The target is a bacterial DUF4926 domain-containing protein.

Target sequence: MIQELDLVALLADRPALQLRRGDVGTVVHVYGSGDLYEVEFINAKGETVGIETLNANEVLAVDLGRVMLHYNDVATAGDYTAHAA

Starting minibinder sequence: SLAARVLALLALSLSLQREFFVLLKRRAGLSAEEFKNYYFAFRNGSPEEREEIMEELVEKYPDKVEEAFEEVKNQ

All structures here are predicted, and every binding outcome is computed from them rather than measured.

The first candidate is V22R+K36N. In the starting binder, Val22 on helix 2 rests against target Glu4, Leu5 and Val28, and Lys36 on helix 3 forms a salt bridge with target Glu38. According to the model, the pair likely diminishes binding. No reliable pose emerges, and the starting design remains the current lead. Arginine may be too bulky and polar for the valine's site, but the two effects cannot be separated.

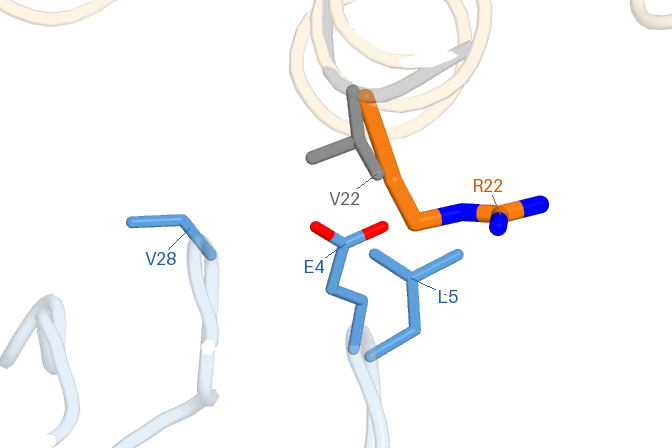
V22R is overlaid on the earlier pose beside target Glu4, Leu5 and Val28, with the old side chain gray, the new one orange and target residues blue. Dashes in these pictures mark polar contacts in a single prediction; some don't hold up in repeat predictions, and the text doesn't count them.

L14Q+Y39E replaces binder Leu14, which contacts target Ile42, and Tyr39, which hydrogen-bonds to target Glu40 and lies against it and Ile51. Binding is predicted to worsen. The model cannot place the binder with confidence, and the pair is dropped. Both substitutions put polar groups against hydrophobic target side chains, so either could be responsible.

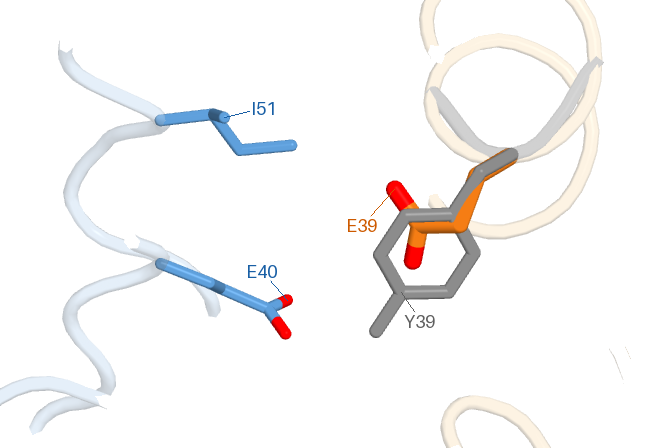
Y39E is overlaid on the earlier pose near target Glu40 and Ile51.

A8S+N44M alters two binder residues without steady target contacts, Ala8 on helix 1 and Asn44 on helix 3. The modelled hold on the target tightens, and this candidate becomes the current lead. Ser8 makes no steady contact either, Met44 just grazes target Thr48, and binder Arg18 stops packing against target Val28. These small shifts do not clearly explain the gain.

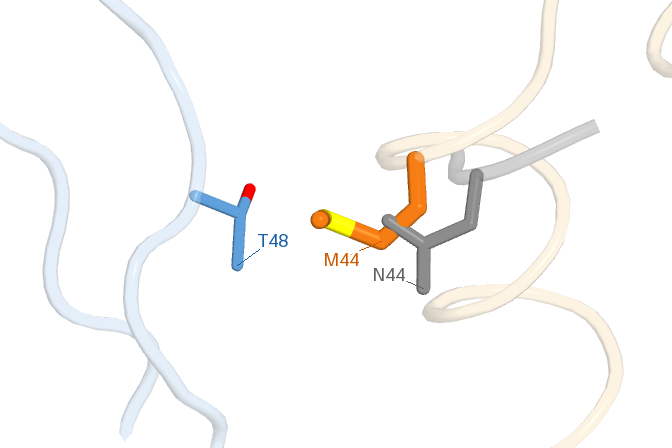
N44M is shown beside target Thr48.

R26L replaces the helix 2 arginine that forms a salt bridge with target Glu4. Relative to the current lead, it makes the predicted interaction weaker. The pose becomes uncertain and the substitution is discarded. Leucine cannot pair with a carboxylate, which suggests that the charge pairing at this target loop matters.

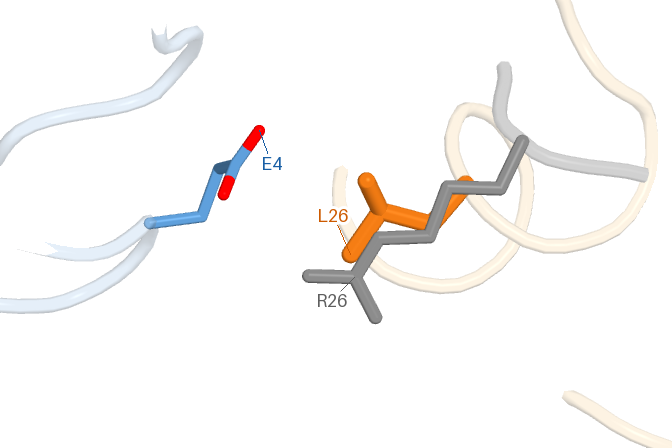
R26L is shown with target Glu4.

Y39E is next tested alone, replacing the binder tyrosine that bridges target Glu40 and Ile51. In this variant, the computed association is far weaker than in the current lead. No dependable pose is found, and Tyr39 stays. Glutamate removes the aromatic surface and probably brings a repelling charge close to target Glu40.

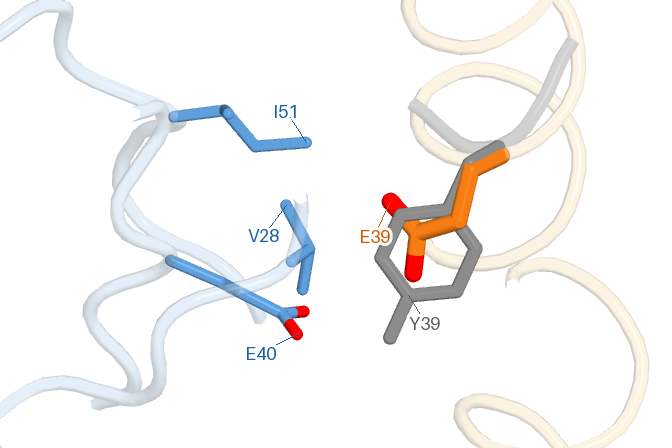
Y39E is overlaid on the earlier pose among target Val28, Glu40 and Ile51.

Y39N puts a small, neutral amide in place of the same ring and its hydrogen bond to target Glu40. The result is predicted to be a much looser binder than the current lead. It too lacks a credible pose and is set aside. Repulsion therefore cannot be the whole explanation at this position, and the tyrosine's reach and packing seem to matter.

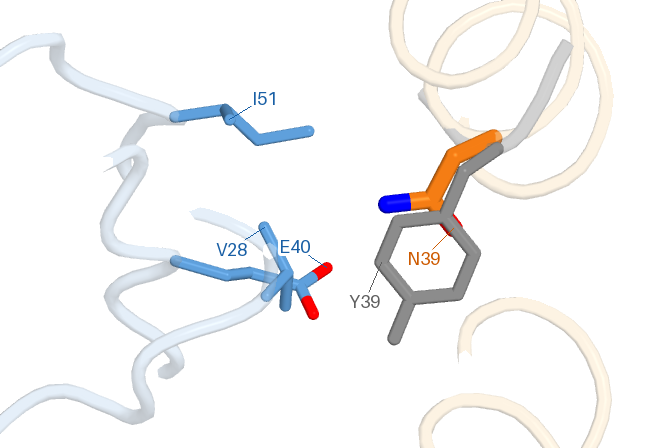
Y39N is shown among target Val28, Glu40 and Ile51.

K36Y+Y39L changes both binder Lys36, the partner of target Glu38, and Tyr39, the partner of target Glu40 and Ile51. The model indicates that the pair likely diminishes binding severely. With no trustworthy pose, it is not kept. Leucine is hydrophobic but has no hydroxyl to offer Glu40, which fits a need for tyrosine, although the bulky Tyr36 may share the blame.

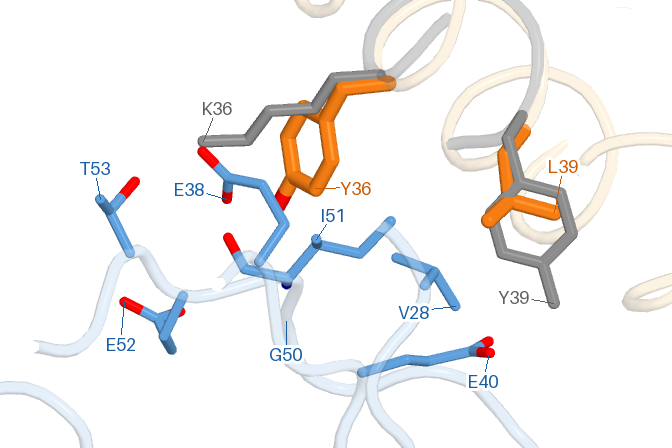
K36Y+Y39L is overlaid on the earlier pose near target Val28, Glu38, Glu40 and Ile51.

K36L replaces only the binder lysine that lies along target Glu38 and pairs with its charge. Predicted binding improves greatly, making this the current lead. Leu36 still packs against Glu38, without the salt bridge. An exposed ion pair often contributes little, and a compact, helix-favoring leucine may cover this strand surface better. The asparagine and tyrosine tried here came with other substitutions, so they offer no clean comparison.

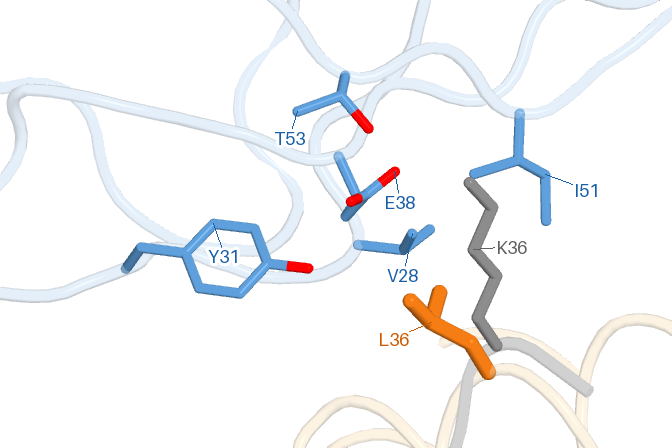
K36L is shown with target Glu38 and nearby Val28, Tyr31, Ile51 and Thr53.

F40Q+R43K alters two helix 3 residues. Binder Phe40 touches target Ile51, while Arg43 forms a salt bridge with target Glu40 and hydrogen-bonds to Thr48 and the Gly46 backbone. The computed hold loosens, and the pair is rejected. Gln40 still touches Ile51, and Lys43 keeps the Glu40 and Thr48 links but loses the one to Gly46. Elsewhere, binder Arg18 and Val22 gain packing, while Phe35 leaves target His29. Arginine's branched tip may engage more partners at once than lysine can, though neither substitution is isolated.

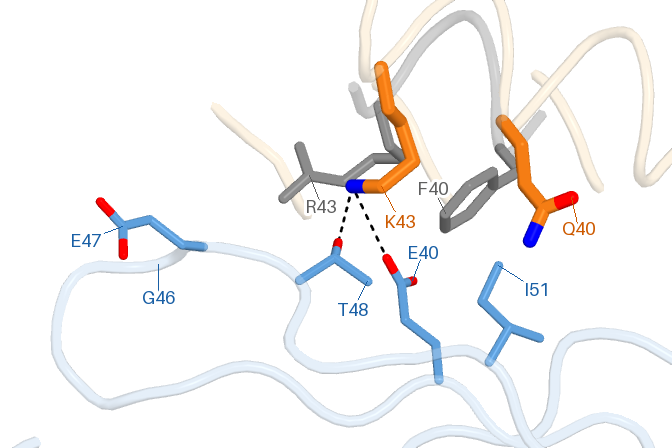
F40Q+R43K is shown with target Glu40, Gly46, Thr48 and Ile51.

K25I replaces a helix 2 lysine that forms a salt bridge with target Glu4, hydrogen-bonds to His29 and the Val28 backbone, and rests on His29. Relative to the current lead, the modelled interaction becomes far weaker. The binder has no well-defined placement, and Lys25 is retained. Isoleucine's short, nonpolar side chain can make none of these polar links, which likely accounts for the loss.

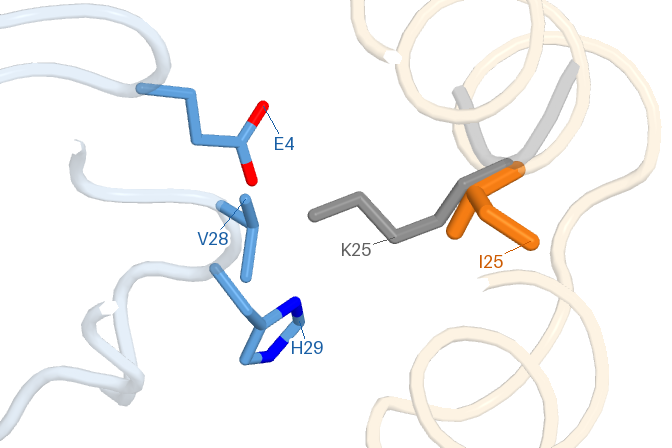
K25I is overlaid on the earlier pose beside target Glu4, Val28 and His29.

R18Q+F40K changes binder Arg18, which packs and hydrogen-bonds with target Thr26 and pairs with target Glu40, and binder Phe40, which touches target Ile51. In this variant, the predicted association is stronger, and it becomes the current lead. Gln18 lies against Thr26 and hydrogen-bonds to Glu40, while Lys40 keeps the Ile51 contact. Binder Glu19 and Val22 gain packing with target Leu5 and Val28, respectively. The shorter glutamine may let helix 2 settle closer, or the lysine may suit the acidic surface, but credit belongs to the pair.

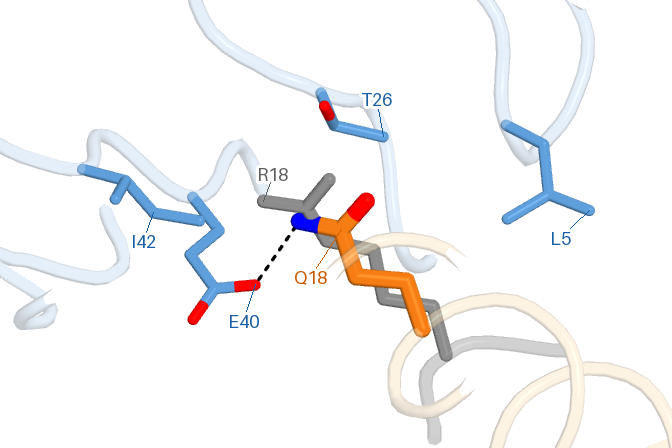
R18Q is shown among target Leu5, Thr26, Glu40 and Ile42.

V22R+K25I replaces neighbors on helix 2: Val22, seated on target Glu4, Leu5 and Val28, and Lys25, linked to target Glu4, Val28 and His29. The result is expected to be a far looser binder than the current lead. It has no reliable pose and is discarded. K25I was already damaging alone, and the positive charge at position 22 evidently does not compensate.

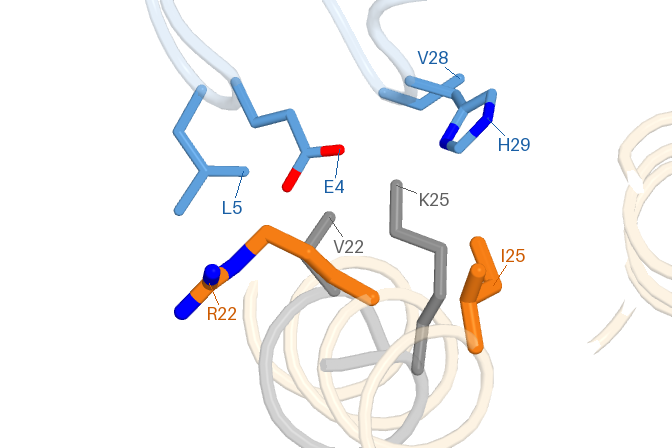
V22R+K25I is shown with target Glu4, Leu5, Val28 and His29.

K25L+R26Y replaces both binder residues that form salt bridges with target Glu4, including the lysine that also binds Val28 and His29. By the model's account, this likely diminishes binding sharply. The pose is again unresolved, and the pair is dropped. As with the single substitutions at these positions, removing positive charge beside Glu4 is the probable cause.

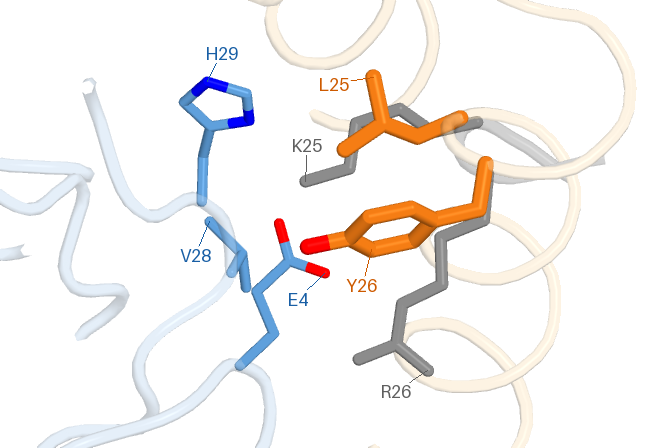
K25L+R26Y is overlaid on the earlier pose near target Glu4, Val28 and His29.

R5Q changes a helix 1 arginine that has no steady target contact. Predicted binding holds about level, and the current lead is unchanged. Gln5 also stays clear of the target, consistent with a position outside the interface.

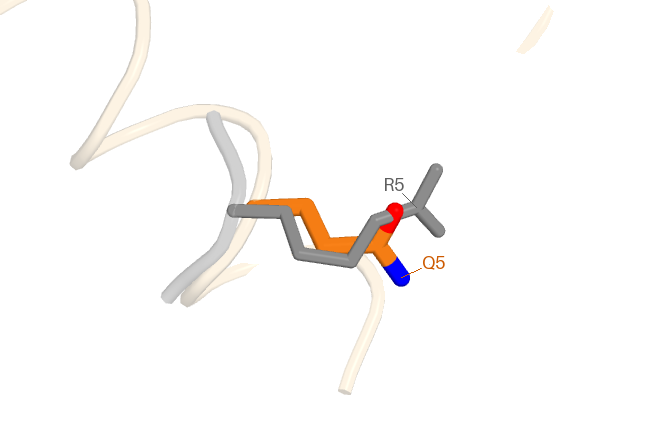
R5Q is shown with no target residue close enough to be drawn.

L14V+E19Q alters helix 2, where Leu14 contacts target Ile42 and Glu19 contacts target Leu5. The modelled hold tightens, and the pair is carried forward. Val14 keeps Ile42 and adds target Gly46, while Gln19 stays on Leu5. The smaller valine may fit closer to the loop, and glutamine removes a negative charge facing an acidic target. Their separate contributions are unknown.

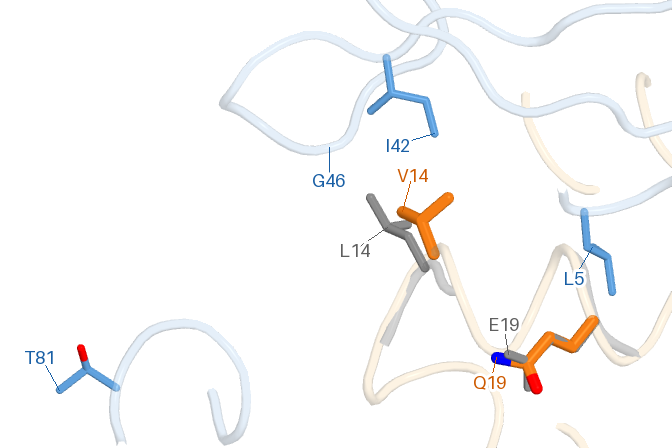
L14V+E19Q is shown with target Leu5, Ile42, Gly46 and Thr81.

M44Y replaces the binder methionine that now rests on target Thr48. Relative to the current lead, the predicted interaction is neither appreciably stronger nor weaker, so Met44 stays. Tyr44 makes the same contact, suggesting that this site accepts either large side chain.

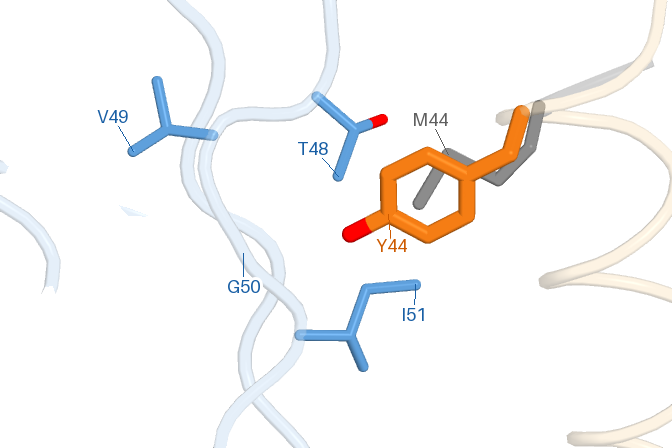
M44Y is shown beside target Thr48, Val49, Gly50 and Ile51.

The best design overall carries A8S+L14V+R18Q+E19Q+K36L+F40K+N44M. Its interface is modelled with confidence, and it is predicted to bind far better than the starting design.

Final sequence: SLAARVLSLLALSVSLQQQFFVLLKRRAGLSAEEFLNYYKAFRMGSPEEREEIMEELVEKYPDKVEEAFEEVKNQ

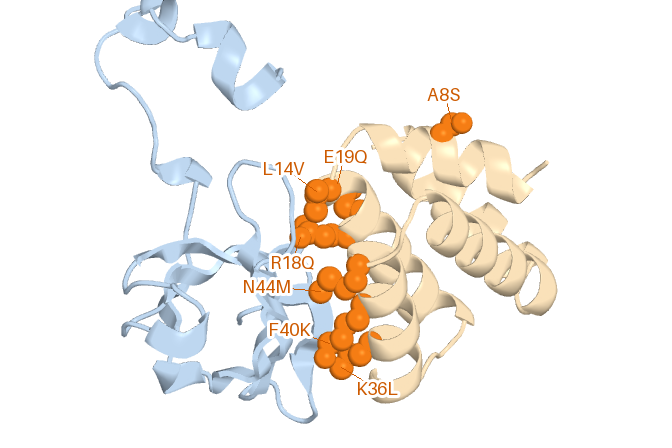
The final complex is shown with the target pale blue, the binder pale orange and the side chains that differ from the start as orange spheres.

The predictions favor a binder whose helices 2 and 3 cover the target's strands and satisfy its acidic residues. Binder Lys25 and Arg26 supply positive charge to target Glu4, with Lys25 also hydrogen-bonding to Val28 and His29. Binder Tyr39 offers a ring to target Ile51 and a hydroxyl to Glu40, and Arg43 links Glu40 to the Gly46–Thr48 loop. Not every acid needs a countercharge: leucine at binder position 36, against target Glu38, gives the clearest gain from a single substitution.

Around these anchors, the favored design places binder Val14 on target Ile42, Val22 on Leu5 and Val28, and Ala32 and Phe35 beside His29. Glutamines at binder positions 18 and 19, lysine at 40 and methionine at 44 are also favored, although each arrived as part of a pair. The predictions argue most firmly against replacing Tyr39 with a smaller or acidic residue and against putting hydrophobic side chains at 25 or 26. On evidence from paired substitutions only, they also disfavor arginine at 22, glutamine at 14 and lysine at 43.